A tryptophan in a helix, flanked by a loop rich in leucine and proline, marks this site on methylated-DNA--protein-cysteine methyltransferase, a DNA repair protein from Rhodospirillales. The binder is a nanobody. All structures and binding effects described here are predicted by computer rather than measured.

Target sequence: MDTAEVTIDSPFGALLLRASDEAITRLTWLMEEDGALRHAPNASRPLERPNSPAHKLLAEATRQLEAYFEGTLRDFALPLAPAGTAFQRRVWHEMAKIPYGETMTYGQLADKSDSVARAVGGACGANPIPIIIPCHRVLGGGGKLGGFSGGLGPDSKRALLEHEGVLTPGFGF

Starting nanobody: QVQLQESGGGLVQAGGSLRLSCAASGSIGSKNWMTWYRQAPGKQREWVATMDADGRTLYASSVEGRFTLSRDNAKNTVYLQMNSLKPEDTAVYYCNLFEGITRYWGQGTQVTVSS

In silico complex, binder last:
Amino acid sequence: MDTAEVTIDSPFGALLLRASDEAITRLTWLMEEDGALRHAPNASRPLERPNSPAHKLLAEATRQLEAYFEGTLRDFALPLAPAGTAFQRRVWHEMAKIPYGETMTYGQLADKSDSVARAVGGACGANPIPIIIPCHRVLGGGGKLGGFSGGLGPDSKRALLEHEGVLTPGFGF
Amino acid sequence: QVQLQESGGGLVQAGGSLRLSCAASGSIGSKNWMTWYRQAPGKQREWVATMDADGRTLYASSVEGRFTLSRDNAKNTVYLQMNSLKPEDTAVYYCNLFEGITRYWGQGTQVTVSS
Repeated sequence: MDTAEVTIDSPFGALLLRASDEAITRLTWLMEEDGALRHAPNASRPLERPNSPAHKLLAEATRQLEAYFEGTLRDFALPLAPAGTAFQRRVWHEMAKIPYGETMTYGQLADKSDSVARAVGGACGANPIPIIIPCHRVLGGGGKLGGFSGGLGPDSKRALLEHEGVLTPGFGF
Repeated sequence: QVQLQESGGGLVQAGGSLRLSCAASGSIGSKNWMTWYRQAPGKQREWVATMDADGRTLYASSVEGRFTLSRDNAKNTVYLQMNSLKPEDTAVYYCNLFEGITRYWGQGTQVTVSS
């Protein structure tokens, strides 16, 4: 059960991060009512247990995310507990191995997960911890961008790939 | 494959000390988090102390100042030095390792503190 949350500003919009006392469990974009990205986070709710393991974990996750946004961290080192089926967790496990600045096709990820591309695509879309579990690094065949469930959808995926040097900034679609 | 083995538990008088070890066998990466939990009879498992991937340590308020984590990377072993032990520290102590999404547990080692 999640026992803490924190809001983090980022170049990709404000993010809500949730943790249990054991692990990070969820990362979501905060959106304005009109569907735009929020760029200044609302005040976070008061923490119920300010020195709990969950709060310390969120503080470290915040530090790593800020370093990622600044371009000084490429590999997250955090305990992760994304809720899902055994199949979904297998896919997320393989997805997490894709290095910064590299990509994999849905078909390649399916081979590593003993599955097929359509089923793997569903699992990618269900990823509860985007950015840290790098679903943005999974592309369609022929370099097609594919879908993305967070933020502004494909636009946020493209922004993350530009940040990592996979795409050239200003590359249009 | 990673297996965790705790050791160092036992019976000690209040005010005494013990050092628990958690040795990881098999191939582990450098990006792991090692956590000690404890569980007294009839109680929920509780967090004791964590060492993150960079070696930073974090302690429950009930043990801060009395317990100290350290690591020997050559032996893939994390130690929990427990000083000034109290009867309420009596529990089975479990070691846990997280590497990304993958979690490993040890079998536990009993610590008993007599008054």

Numbering is sequential along each chain and follows no antibody scheme. Initially, the nanobody's W33 in CDR1 rests against target L57, E60, L78 and P79. CDR2 faces target K56, E60 and R63, while CDR3 follows the loop around target L80 toward the tryptophan, W92. Each mutant is built from, and compared with, the best design so far, called the template.

What does I101L do in CDR3? It gives a better predicted binder, which becomes the template. Leucine keeps isoleucine's contacts with target L80, P82 and W92 and adds H93 and I133, while binder F98 trades target E22 for L80. Branching farther from the backbone probably suits this largely hydrophobic patch.

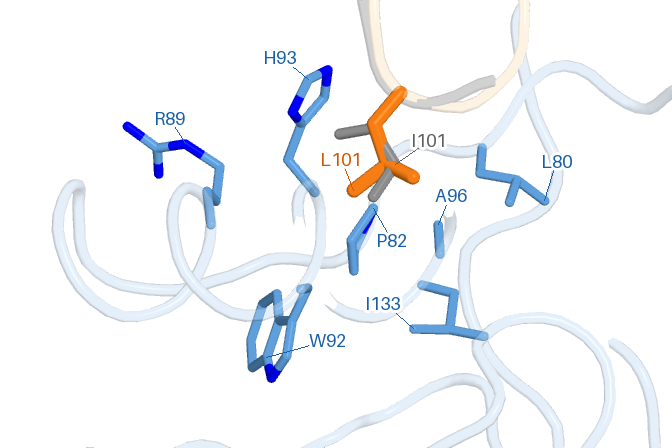
I101L near target L80, W92, H93 and I133, with the old side chain gray, the new one orange and target residues blue. In every panel, a dashed line is a polar contact in that particular model; the text goes by what most predictions agree on, which may be fewer bonds.

How does L58M in CDR2 fare with G100R and L101I in CDR3? This mutant is a far poorer predicted binder. Methionine still touches target K56. Arginine forms a salt bridge with target D75 but loses glycine's backbone hydrogen bond to L78, and isoleucine gives up target I133. Undoing the earlier gain plausibly contributes, though the mutations' effects cannot be separated.

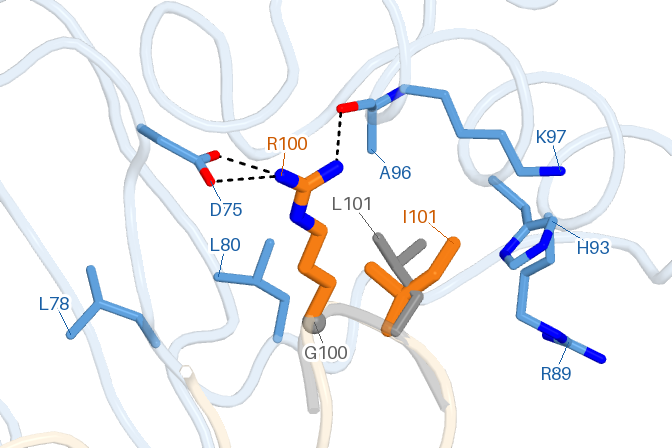
L101I and G100R near target D75, L78, L80 and H93.

What follows from D52N in CDR2 plus G100K and R103Y in CDR3? The result is a far poorer predicted binder, with no reliable placement on the target. In the template, D52 pairs with target K56 and R103 with target E22. Removing both charges may hurt, but the new contacts are unknown.

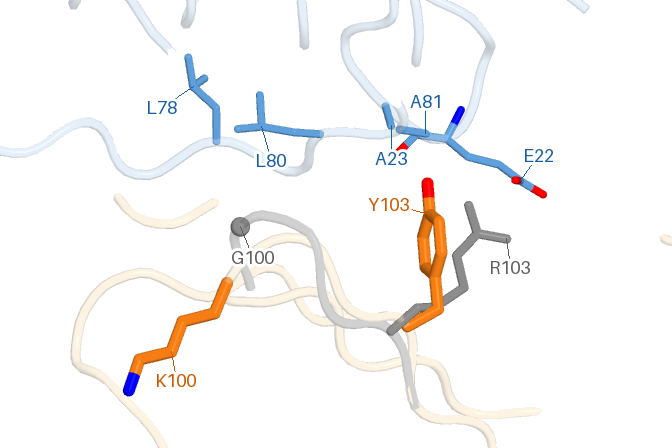
R103Y and G100K laid onto the template's pose, near target E22, L78 and L80.

Suppose CDR3 takes F98Y, L101F and T102V together? That makes a far poorer predicted binder. Tyrosine touches target E22 in place of L80, phenylalanine adds target A96 to leucine's contacts, and valine, like threonine, only grazes target H93. The larger side chains may fit awkwardly, but the contacts alone do not explain so large a drop.

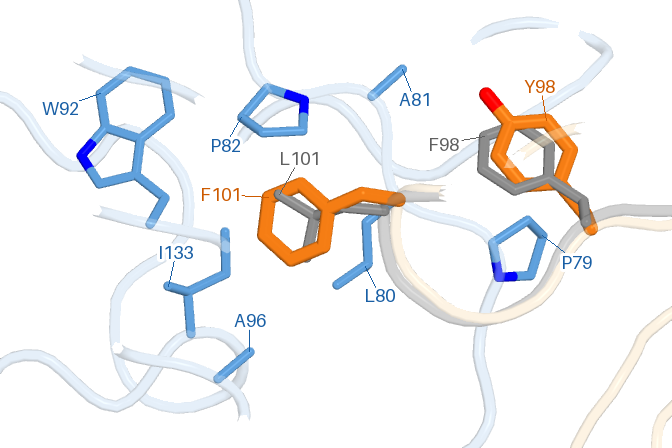
L101F and F98Y near target P79, L80, W92 and A96.

What about F98W, G100Y and L101E in the same loop? This mutant is a far poorer predicted binder, and its position on the target is uncertain. Glutamate puts a charge where leucine meets mostly nonpolar target residues, and the bulkier rings could crowd the target loop. Any of these may be responsible.

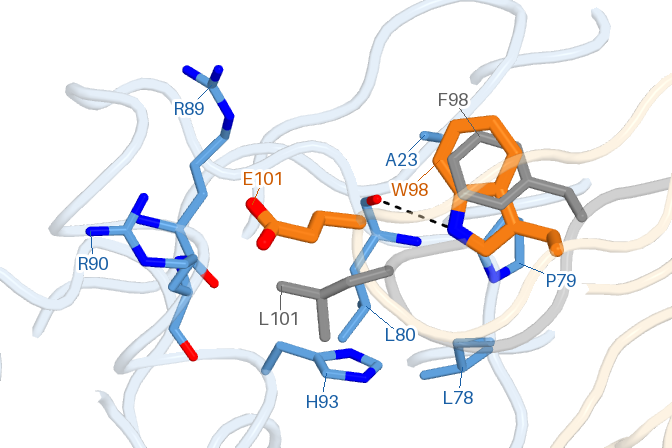
L101E and F98W near target A23, P79, L80 and H93.

How does F98H do alone? It is a poorer predicted binder. Phenylalanine lies against target A23, P79 and L80, whereas histidine keeps only the P79 packing and hydrogen-bonds to the L80 backbone. Binder framework residue R45 also gains a salt bridge with target E22. These polar gains apparently cannot replace the nonpolar contact.

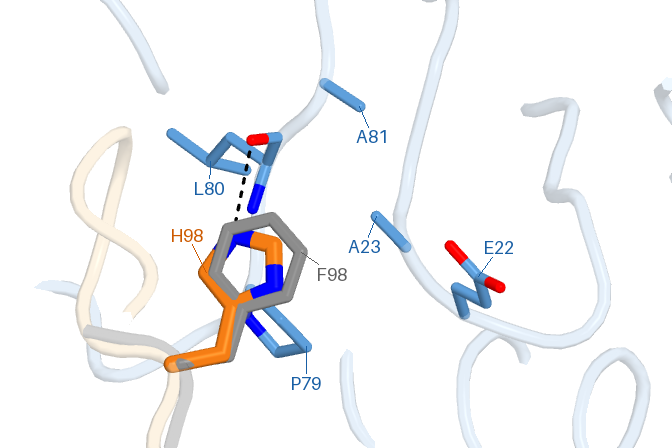
F98H near target E22, A23, P79 and L80.

What happens with D52L in CDR2? On this template it yields a far poorer predicted binder. Aspartate forms a salt bridge with target K56 while sitting close to the like-charged E60. Leucine rests against E60 and removes both attraction and repulsion, so the lost bridge may matter more in this setting.

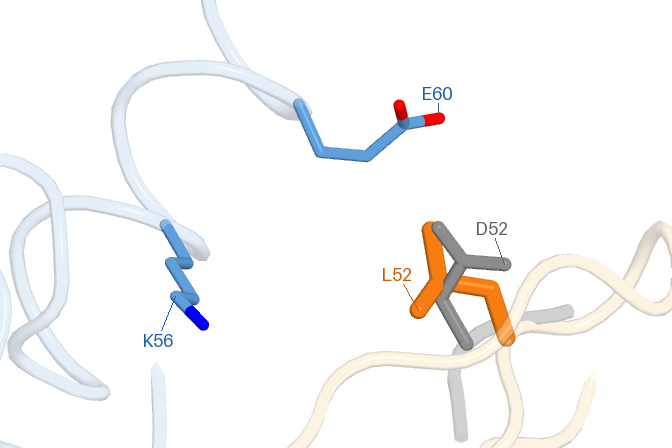
D52L beside target K56 and E60.

And what of D52W? It too is a far poorer predicted binder, with no dependable bound arrangement. Tryptophan cannot form the salt bridge to target K56, and its bulk may be hard to accommodate against that helix.

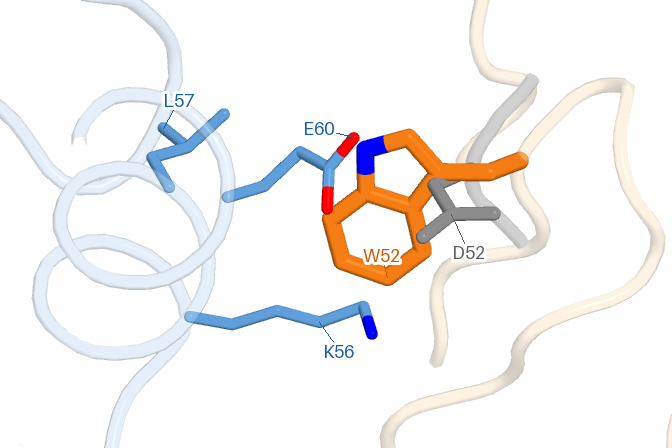
D52W laid onto the template's pose, beside target K56, L57 and E60.

Where does F98V lead? The mutant is a poorer predicted binder. Valine reaches target P79 but not A23 or L80, and binder R103 loses its salt bridge with target E22. Hydrophobic character seems insufficient without the ring's reach.

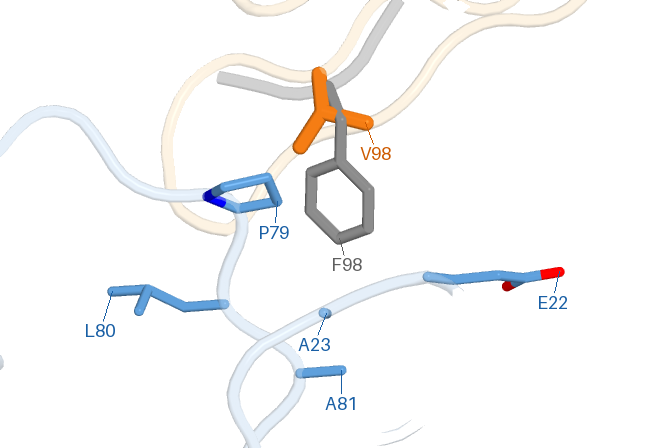
F98V near target E22, A23, P79 and L80.

What if F98G removes that side chain entirely? A far poorer predicted binder results, and it cannot be placed with confidence. Glycine offers nothing to replace the ring against target A23, P79 and L80, and it may also loosen CDR3.

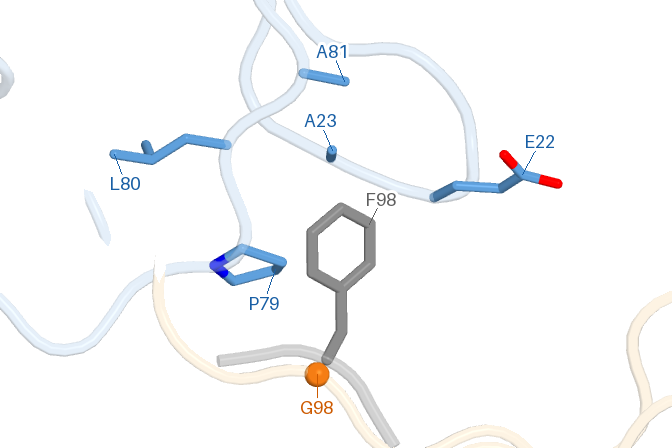
F98G laid onto the template's pose, near target A23, P79 and L80.

How does A53P in CDR2 fare alongside G100V and T102D in CDR3? The combination is a better predicted binder and becomes the template. Proline, like alanine, only brushes target A77. Valine retains the backbone hydrogen bond to target L80 but not to L78, and binder L101 loses target I133. Aspartate, however, packs against and hydrogen-bonds to target H93, which threonine scarcely reaches. That is a plausible source of the gain, though no mutant isolates it.

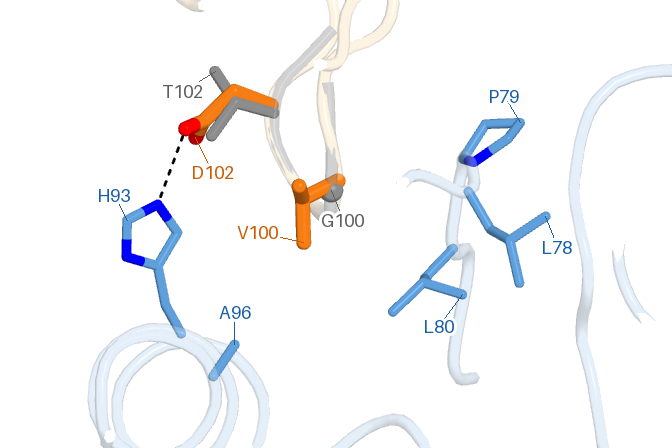
G100V and T102D near target L78, L80 and H93.

What does D52L do on this template? Now it gives a better predicted binder and is carried forward. Leucine again exchanges the salt bridge to target K56 and the repulsion from E60 for packing against E60. This time binder R45 also pairs with target E22, and binder W47 gains contact with target K56. Binder D54 loses both its repulsion from target E60 and its bridge to R63. The three preceding mutations may let the nanobody settle differently, making the charge at position 52 dispensable.

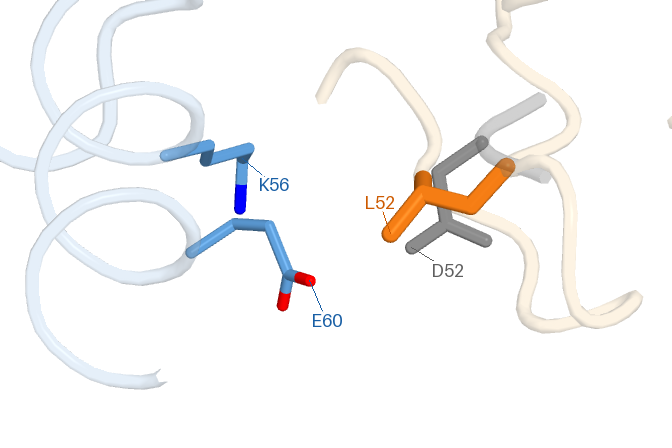
D52L with target K56 and E60.

Does L58V in CDR2 make a difference? It is a comparable predicted binder, so the template keeps leucine. Both side chains touch target K56, suggesting that the shorter one is enough for this contact.

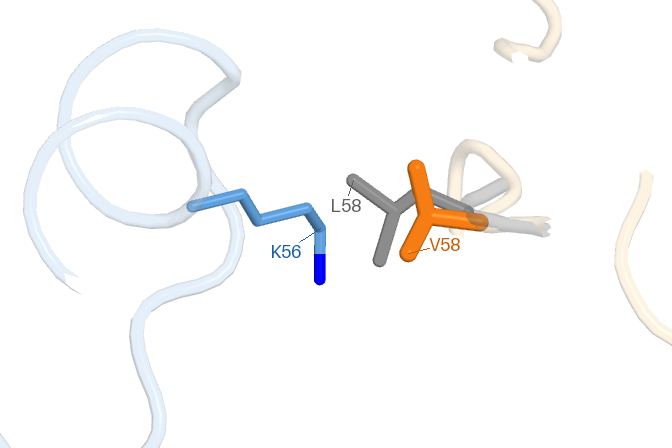
L58V beside target K56.

What comes of V100S in CDR3? The mutant is about as good a predicted binder, and valine stays. Serine keeps the backbone hydrogen bond to target L80 and restores the one to L78, while binder K31 gains contact with target D75. The L78 bond thus appears optional.

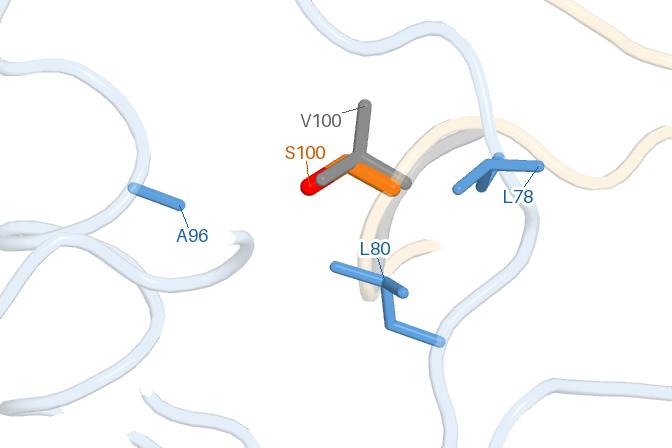
V100S near target L78, L80 and A96.

How does L101M compare? It is a similar predicted binder, leaving the template unchanged. Methionine keeps target P82, W92 and H93 and swaps L80 for R89. A flexible nonpolar chain seems to cover this patch about as well as leucine.

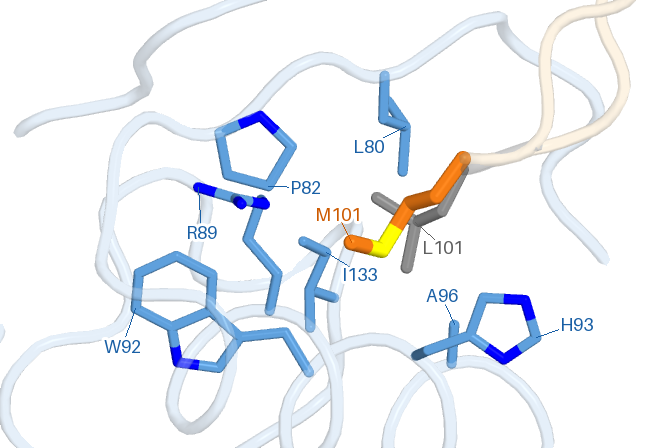
L101M near target L80, P82, R89, W92 and H93.

The best design overall carries D52L, A53P, G100V, I101L and T102D. It is a far better predicted binder than the starting nanobody, and its interface is modelled with confidence.

Final nanobody: QVQLQESGGGLVQAGGSLRLSCAASGSIGSKNWMTWYRQAPGKQREWVATMLPDGRTLYASSVEGRFTLSRDNAKNTVYLQMNSLKPEDTAVYYCNLFEVLDRYWGQGTQVTVSS

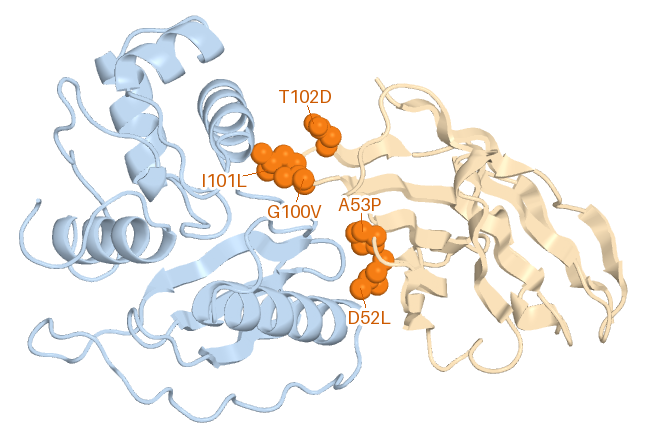
The final complex, with the target pale blue, the binder pale orange and side chains that differ from the start as orange spheres.

For this target, the predictions favor a CDR3 that lays well-fitted nonpolar side chains along the loop and the neighboring helix. Binder position 98 does best with phenylalanine against target A23, P79 and L80. Position 101 suits leucine or methionine against target P82, W92 and H93. Between them, position 100 bonds through its backbone to target L80 and accepts valine or serine. Aspartate at 102 offers target H93 a hydrogen bond, although its benefit is seen only in combination.

Around this core, binder W33 covers target L57, E60, L78 and P79, and binder K31, R45, R56 and R103 pair with the target's acidic D75, E22 and E60. None of these binder residues is tested alone. In CDR2, leucine or valine serves at 58, while leucine at 52 is favored only with A53P, G100V and T102D in place.

The predictions argue against smaller or more polar residues at binder position 98, isoleucine at 101 and, on the template tested, tryptophan at 52. Less certainly, because they appear only in combinations, they also disfavor larger rings at 98, long basic or aromatic side chains at 100, and glutamate or phenylalanine at 101.